A serine at the start of a helix marks this site on the target, a phosphopantetheine-binding protein from Actinomycetes, or one domain of it. In carrier domains of this kind, such a serine typically bears the phosphopantetheine arm.

Target sequence: MTNTEAALTQAHTRVVGTLSEMIRRDVGALSADKRIVDDLGLDSTSILELLMKLEDEFGVEFDPDTFEPRHFETIGTLTEYVAGQAEEQD

Starting nanobody (VHH): EVQLVESGGGVVQPGGSLRLSCAASGFVFMLYDMYWYRQAAGIERELIASITIDGDTAYVDSVKGRFTISRDNSENTMYLQMNSLRAEDTGLYYCAKSKLPGLGDLFPSRSDLYWGQGTLVTVSS

Structure prediction before any mutation:
Amino acid sequence: MTNTEAALTQAHTRVVGTLSEMIRRDVGALSADKRIVDDLGLDSTSILELLMKLEDEFGVEFDPDTFEPRHFETIGTLTEYVAGQAEEQD
Amino acid sequence: EVQLVESGGGVVQPGGSLRLSCAASGFVFMLYDMYWYRQAAGIERELIASITIDGDTAYVDSVKGRFTISRDNSENTMYLQMNSLRAEDTGLYYCAKSKLPGLGDLFPSRSDLYWGQGTLVTVSS
């Protein structure tokens, strides 16, 4: 496993854990391919709440100017965004 | 790059209807509060309708009951349905978005907004 793969795996675990607590679903139901809106039913307010909780979890501050539509498609693409931001702000 | 492109303006008789669209790109549309403003000649832009990220709406009294703001997050588009148009509704209509992700602000400061180019609505007999 490369350093990047390990970082993504750790980020995924932390994203899923945060999401599981927020929406009260088992982590096993929160695979990377799940669509945040269409599969999990999160609305805009819930996505903003999730982002704030992820900032706290990762100790980072997300710049909205870096948000792209794909970052909010699936748990996996959100994880990639969060992992990238945590690495930049390390 | 943030883009807000208004369309649907035109010339209409009093009592008529128009539907304005604001096509958005370059940002995560569903996370931002959106607004319609209008500007009559020689007057500052005025807020006429607001829609938040969770679908709450507000209108100024002069348009309440005649105009309906809506958004379609899957199409990255906001709309303004304008019915029972009057001569005083003539003006340049602007789409606007909050600069920061929306917190449900129905009555923003204009300095906190990003603006479209405008679409002209003329109501004349």
């Amino acid at each position: 496993m490369t350093n990047t793969e390990a970082a993504l795996t750790q980020a995924h675990t932390r994203v899923v854990g945060t999401l599981s607590e927020m929406i009260r679903r088992d982590v096993g139901a929160l695979s990377a391919d799940k669509r945040i809106v269409d599969d999990l039913g999160l609305d805009s307010t819930s996505i903003l709440e999730l982002l704030m909780k992820l900032e706290d979890e990762f100790g980072v501050e997300f710049d909205p100017d870096t948000f792209e539509p794909r970052h909010f498609e699936t748990i996996g693409t959100l994880t990639e965004y969060v992992a990238g931001q945590a690495e930049e702000q390390d | 790059e943030v883009q807000l492109v208004e369309s649907g303006g035109g010339v209409v008789q009093p009592g008529g209807s128009l539907r304005l669209s604001c096509a958005a790109s370059g940002f995560v549309f569903m996370l931002y509060d959106m607004y319609w403003y209008r500007q009559a000649a020689g007057i500052e832009r005025e807020l006429i309708a607001s829609i938040t990220i969770d679908g709450d709406t507000a209108y100024v009294d002069s348009v309440k009951g005649r105009f309906t703001i809506s958004r379609d997050n899957s199409e990255n588009t906001m709309y303004l349905q304008m019915n029972s148009l009057r001569a005083e509704d003539t003006g340049l209509y602007y789409c606007a978005k909050s600069k920061l992700p929306g917190l449900g602000d129905l009555f923003p400061s204009r300095s906190d907004l990003y603006w479209g180019q405008g679409t002209l609505v003329t109501v004349s007999s």

Numbering runs sequentially along each chain, not by an antibody scheme. Every structure and verdict here comes from computation, and none from measurement.

The serine, target Ser44, lies beside a hydrophobic patch that includes Val37, Ile47, Leu48, Pro64, Phe67 and Phe72. The binder meets it with Val28, Met30 and Leu31 in CDR1, Ile53 in CDR2 and Pro101 in CDR3. Each variant makes swaps in the reference, the best binder so far, and they carry forward only if it improves on that reference.

## Variant 1

The swaps are p.Met30Leu and p.Ile53Asn. Binder Met30 rests on target Val37, Ser44 and Ile47, with a backbone hydrogen bond to Ser44, while binder Ile53 touches target Ser44 and Leu48. If you make both swaps, predicted binding goes down. No reliable pose emerges; branching at position 30 or polarity at 53 could be responsible.

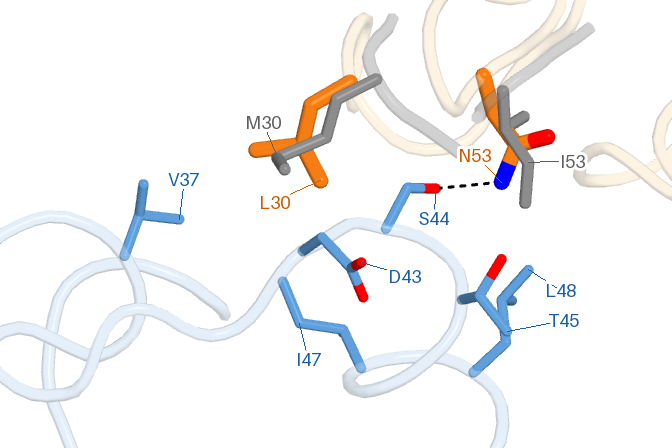
Swaps p.Met30Leu and p.Ile53Asn near target Val37, Ser44, Ile47 and Leu48, with old side chains gray, new ones orange and target residues blue. Only one of the repeated predictions is pictured each time, with dashes for its possible hydrogen bonds; the text counts only contacts that most of the models share.

## Variant 2

Here p.Val28Ser changes a contact with target Phe67, Glu68, Pro69 and Phe72, and p.Pro101Gly one with target Pro64. The pair is a large loss for predicted binding. The pose is uncertain, but both swaps remove nonpolar surface, a plausible cost on this patch.

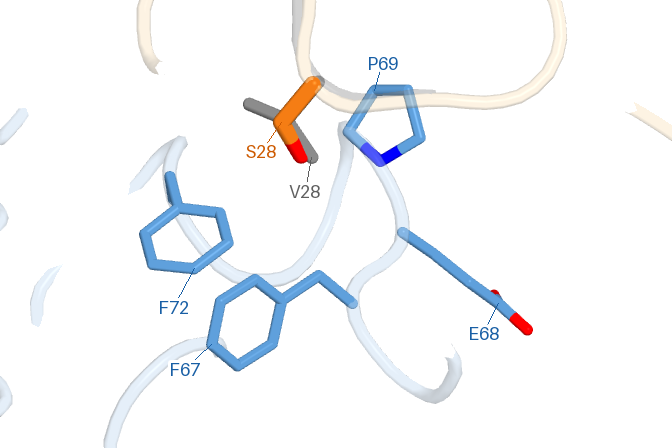
Swap p.Val28Ser, overlaid on the reference pose, with target Phe67, Glu68, Pro69 and Phe72.

## Variant 3

Alone, p.Met30Tyr replaces the methionine lying against target Val37, Ser44 and Ile47. This variant is predicted to perform far worse than the reference. It cannot be placed with confidence, which suggests that a rigid phenol ring does not fit where the slender, flexible methionine does.

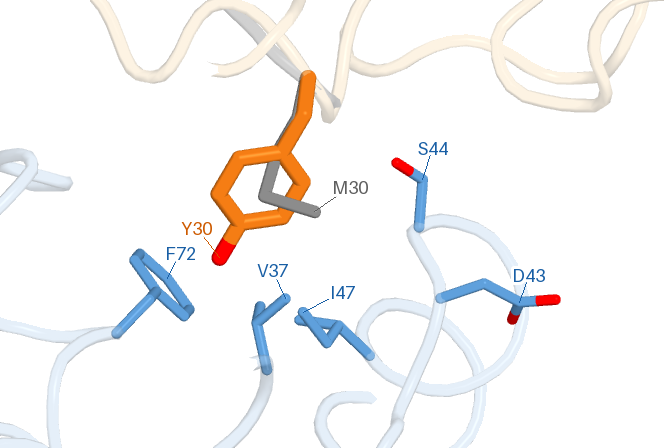
Swap p.Met30Tyr, overlaid on the reference pose, with target Val37, Ser44 and Ile47.

## Variant 4

This variant combines p.Met30Leu, p.Leu31Tyr and p.Pro101Val. Binder Leu31 sits centrally, touching target Ser44, Ile47, Leu48, Phe67 and Phe72. With these swaps, modelled binding falls sharply. No dependable pose results. Tyrosine may crowd the center, though the other swaps also disturb contact positions.

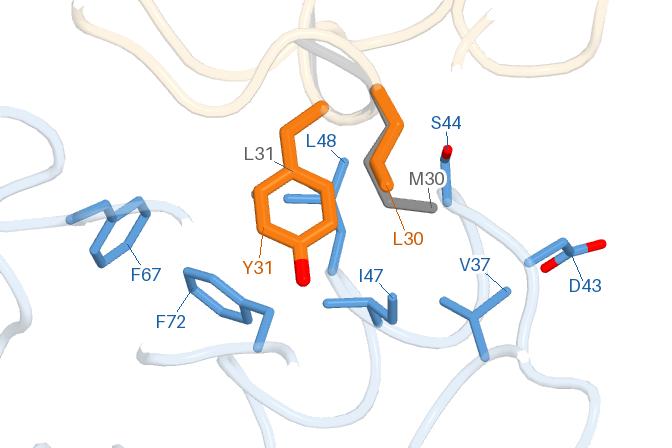
Swaps p.Leu31Tyr and p.Met30Leu, overlaid on the reference pose, with target Ser44, Ile47, Leu48 and Phe72.

## Variant 5

The single swap p.Pro101Leu replaces a CDR3 proline that leans only on target Pro64. It is a gain for predicted binding and enters the reference. The leucine keeps that contact and adds target Leu48 and Phe67, so its longer reach probably covers hydrophobic surface that proline leaves open.

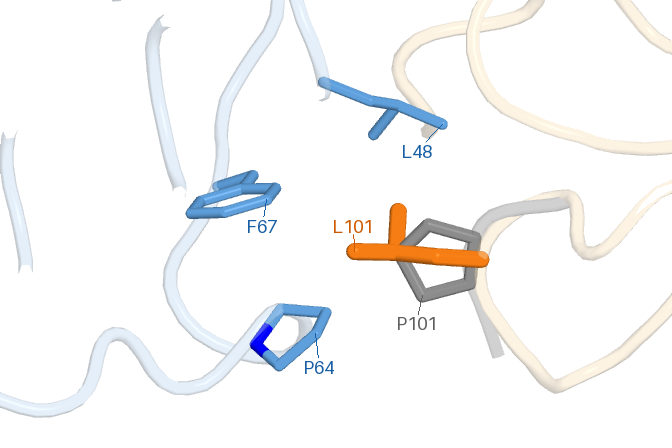
Swap p.Pro101Leu with target Leu48, Pro64 and Phe67.

## Variant 6

The swaps are p.Phe27Tyr, p.Leu31Val and p.Gly102Glu. Binder Phe27 grazes target Pro69, and binder Gly102 grazes target Leu48; the central leucine now touches target Ser44, Ile47, Leu48 and Phe72. The variant fares far worse than the reference in prediction. Its pose is unresolved; valine may fall short, or glutamate may bring charge too near the patch.

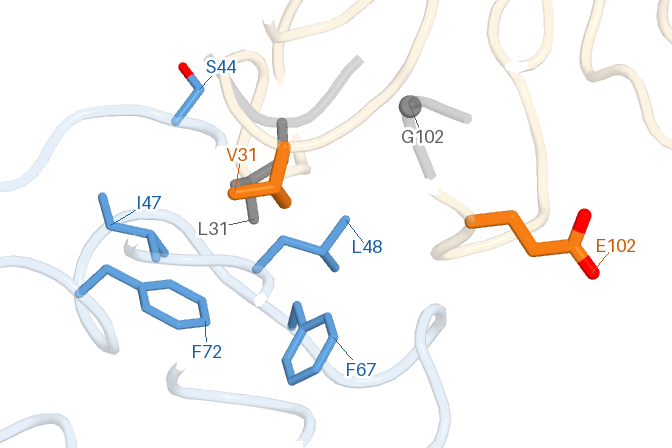
Swaps p.Leu31Val and p.Gly102Glu with target Ile47, Leu48 and Phe72.

## Variant 7

Here p.Met30His, p.Ile53Leu and p.Gly102Trp alter residues along the target helix bearing Ser44 and Leu48, where the methionine now also touches target Asp43. If you make all three, expected binding drops steeply. Without a trustworthy pose, histidine's polarity, leucine's different branching and tryptophan's bulk all remain possible causes.

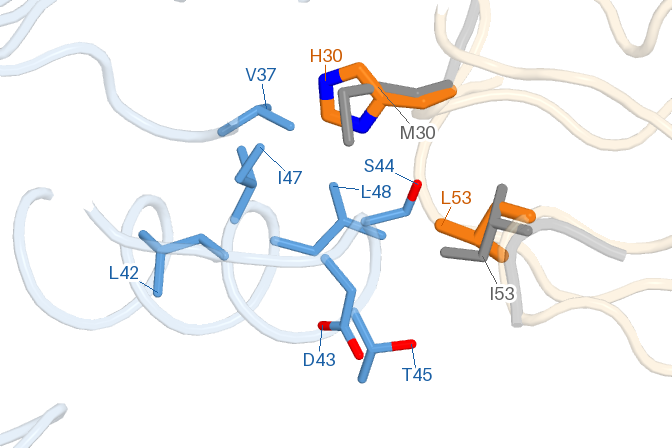
Swaps p.Met30His and p.Ile53Leu, overlaid on the reference pose, with target Val37, Asp43, Ser44 and Leu48.

## Variant 8

Within CDR1, p.Phe27Trp and p.Tyr32Ile change light contacts with target Pro69 and Pro64 respectively, and p.Met30Phe changes the residue against target Val37 and Ile47. The set is a large loss for computed binding. Placement is uncertain, but the result fits the idea that position 30 accommodates rings poorly.

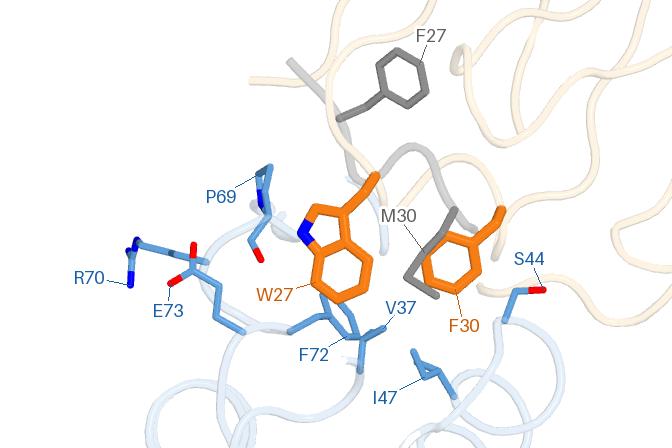
Swaps p.Met30Phe and p.Phe27Trp with target Val37, Ile47, Pro69 and Phe72.

## Variant 9

The swaps p.Asp33Met in CDR1 and p.Phe107Tyr in CDR3 replace residues with no stable hold on the target. The variant is predicted to outperform the reference, and both carry forward. Neither new residue makes a lasting contact either, so the contacts do not explain the gain.

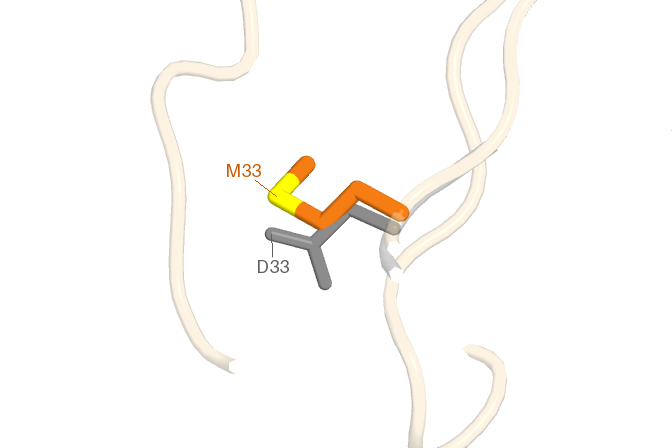
Swap p.Asp33Met, with no target residue close enough to draw.

## Variant 10

Here p.Ile53Thr changes a contact with target Ser44 and Leu48, and p.Leu101Ser one with target Leu48, Pro64 and Phe67. Make both, and predicted binding goes far down. No convincing pose remains, perhaps because smaller, polar side chains strip hydrophobic cover from target Leu48.

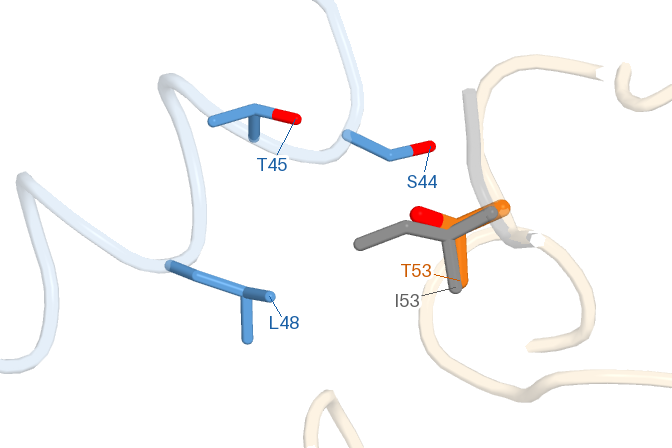
Swap p.Ile53Thr, overlaid on the reference pose, with target Ser44, Thr45 and Leu48.

## Variant 11

This variant joins p.Phe27Trp, beside target Pro69, with p.Leu31Asp and p.Ile53Ala, whose original residues both touch target Ser44 and Leu48. The combination is a heavy loss for modelled binding. The pose is unreliable; burying aspartate in a hydrophobic center would probably be costly, though that swap is not isolated.

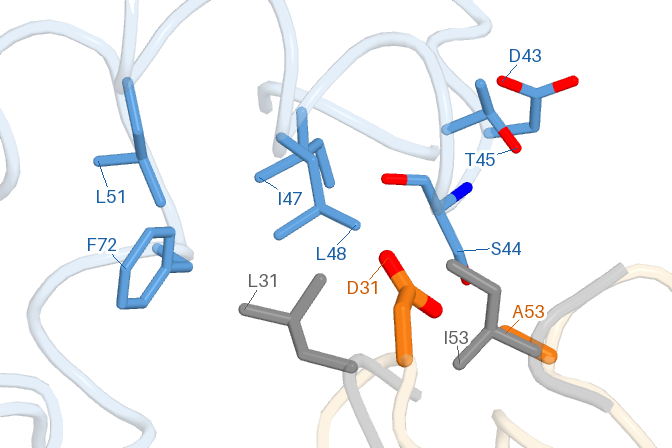
Swaps p.Leu31Asp and p.Ile53Ala, overlaid on the reference pose, with target Ser44, Ile47 and Leu48.

## Variant 12

The swap p.Ile53Val shortens a residue touching target Ser44 and Leu48, while p.Thr57Ala and p.Ser98Gly change residues without regular contacts. In prediction, the variant performs far worse than the reference.

The valine keeps both contacts, but binder Met30 and Leu31 stop packing against target Ser44. Binder Asp54 gains hydrogen bonds to target Thr45 and the Ser44 backbone, yet approaches the like-charged target Asp43. Repulsion and lost packing may outweigh the new bonds.

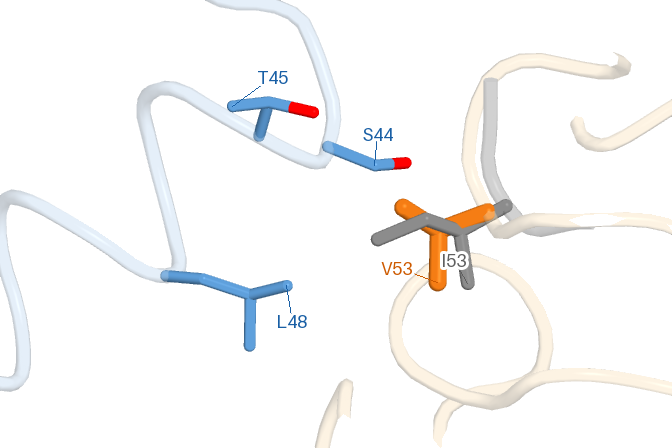
Swap p.Ile53Val with target Ser44, Thr45 and Leu48.

## Variant 13

Here p.Val28Lys replaces the valine against target Phe67, Glu68, Pro69 and Phe72, and p.Tyr32Trp replaces a tyrosine brushing target Pro64. If you make both, computed binding falls a long way. The binder has no clear placement; charge beside the target's aromatic rings, or added bulk, may be the reason.

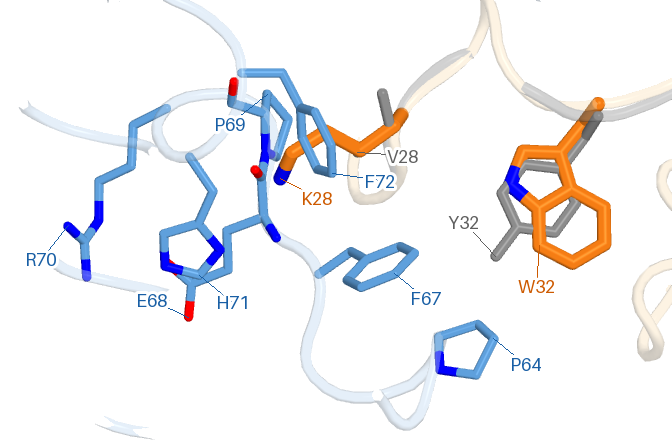
Swaps p.Val28Lys and p.Tyr32Trp, overlaid on the reference pose, with target Pro64, Phe67, Glu68 and Phe72.

## Variant 14

CDR2 receives p.Thr52Asp, p.Asp54Glu and p.Ala58Asn. Of the old residues, only Asp54 reaches the target, just skimming its Thr45. The trio is a gain for predicted binding and joins the reference.

Binder Glu54 hydrogen-bonds to target Thr45, while binder Ile53 loses its packing on target Leu48. The other new residues make no steady contact. Glutamate's extra methylene may help it reach the threonine, but credit belongs to the set.

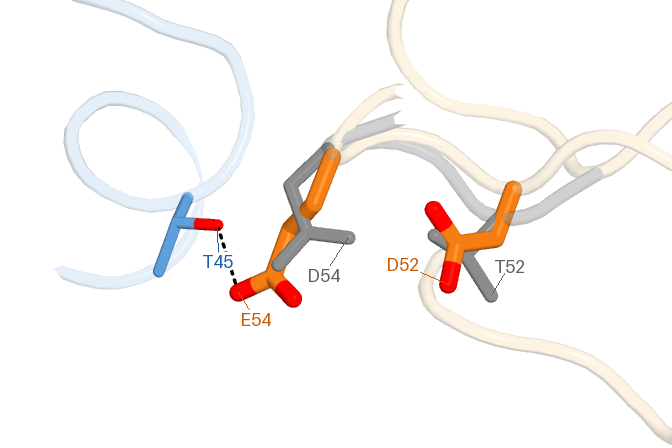
Swaps p.Asp54Glu and p.Thr52Asp with target Thr45.

## Variant 15

The swap p.Gly55Asp changes a CDR2 glycine with no persistent target contact. The variant is predicted to perform about on par with the reference and is not kept. The aspartate also stays clear of the target, which probably explains the indifference.

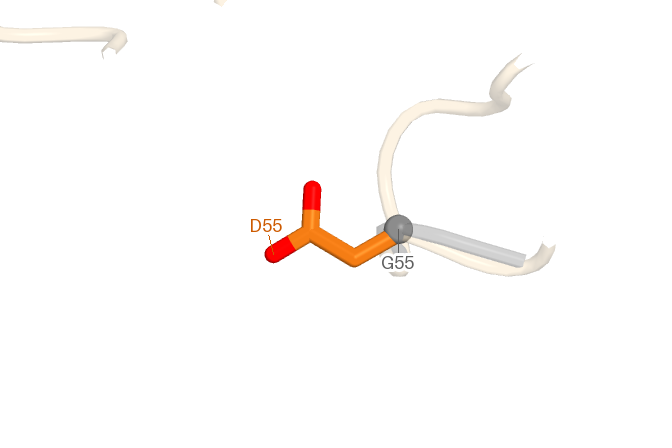
Swap p.Gly55Asp, with no target residue within drawing range.

## Variant 16

In CDR3, p.Leu100Val, p.Asp105Asn and p.Arg110Pro replace residues lacking stable target contacts. If you make them, predicted binding roughly stays put, and the reference stands. The new residues remain off the interface. Elsewhere, binder Met30 gains packing on target Asp43 and binder Val28 loses target Phe67, shifts that may offset each other.

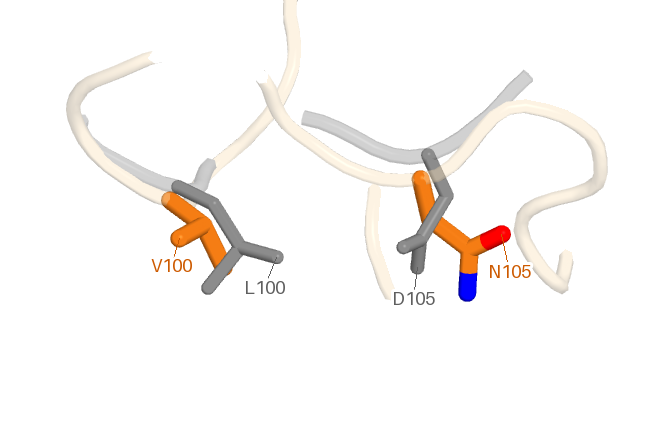
Swaps p.Leu100Val and p.Asp105Asn, with no target residue near enough to show.

## Variant 17

The swaps p.Leu31Gln, p.Ile53Pro and p.Leu101Phe affect all three CDRs. Both leucines touch target Leu48 and its hydrophobic neighbors, and the isoleucine touches target Ser44. The set is a large loss for expected binding. No firm pose emerges; a buried amide, a constrained backbone or an oversized ring could each contribute.

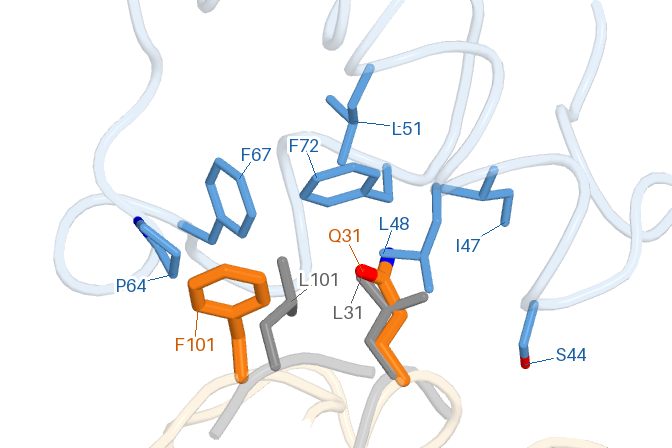
Swaps p.Leu101Phe and p.Leu31Gln, overlaid on the reference pose, with target Ile47, Leu48, Pro64 and Phe67.

## Variant 18

Here p.Tyr32Arg changes a glancing contact with target Pro64, p.Glu54Ala the hydrogen-bond partner of target Thr45, and p.Leu101Asp the residue covering target Leu48, Pro64 and Phe67. The variant is modelled as far worse than the reference. Its pose is doubtful, but charge on the hydrophobic patch and a missing hydrogen bond are plausible costs.

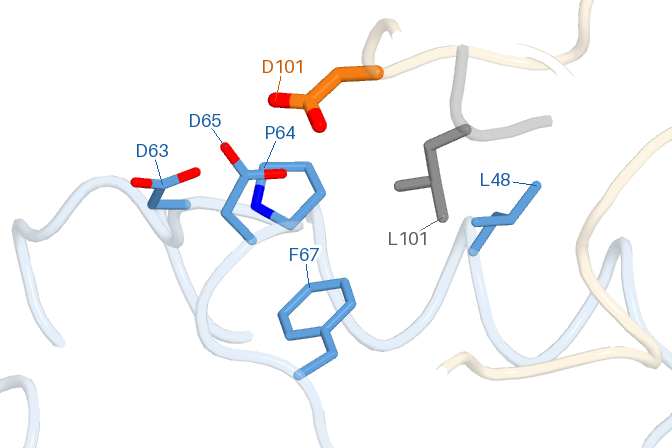
Swap p.Leu101Asp, overlaid on the reference pose, with target Leu48, Asp63, Pro64, Asp65 and Phe67.

## Variant 19

This variant combines p.Gly55Asp, p.Leu103Gln and p.Arg110Pro, all at positions without sustained target contact. With these swaps, predicted binding goes up, and all three are kept.

None gains a steady contact, and binder Val28 loses target Phe67, so the interface offers no explanation. Only p.Leu103Gln has not appeared in a neutral variant, but the gain may depend on the combination.

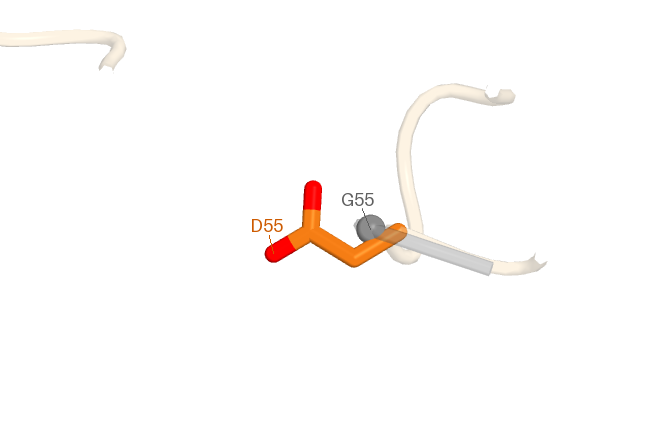
Swap p.Gly55Asp, with no target residue close enough to appear.

## What the target wants

Variant 19 is the best design overall, with a confidently modelled interface and far better predicted binding than the start. It carries p.Asp33Met, p.Thr52Asp, p.Asp54Glu, p.Gly55Asp, p.Ala58Asn, p.Pro101Leu, p.Leu103Gln, p.Phe107Tyr and p.Arg110Pro.

Final sequence: EVQLVESGGGVVQPGGSLRLSCAASGFVFMLYMMYWYRQAAGIERELIASIDIEDDTNYVDSVKGRFTISRDNSENTMYLQMNSLRAEDTGLYYCAKSKLLGQGDLYPSPSDLYWGQGTLVTVSS

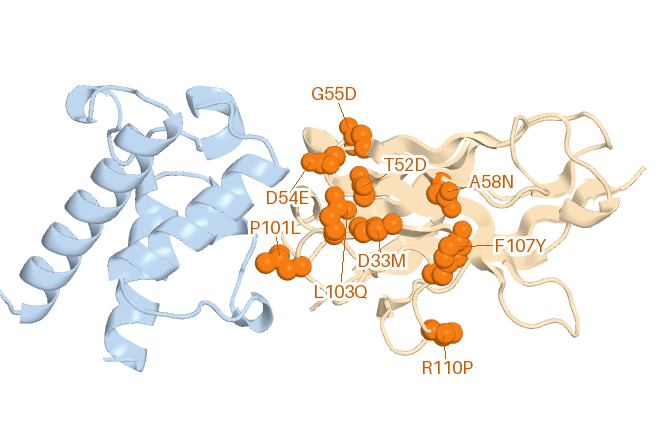
The final complex, with the target pale blue, the binder pale orange and side chains that differ from the start as orange spheres.

The predictions favor a core of nonaromatic, hydrophobic side chains. Flexible binder Met30 lies against target Val37, Asp43, Ser44 and Ile47 and keeps its backbone hydrogen bond to the serine. Binder Leu31 covers target Ser44, Ile47, Leu48 and Phe72, while the small binder Val28 meets target Phe72. Binder Leu101, the only improvement isolated by a single swap, spans target Leu48, Pro64 and Phe67.

At the rim, the favored arrangement places binder Ile53 against target Ser44 and a hydrogen-bonding glutamate at binder position 54 beside target Thr45.

The predictions argue against rings at binder position 30, polar or charged residues at 28, 31 and 101, resizing the two leucines, and replacing Ile53. Apart from tyrosine at 30, these warnings rest on combined swaps. Positions outside the contact patch appear more tolerant, provided the hydrophobic core stays seated around the target's serine.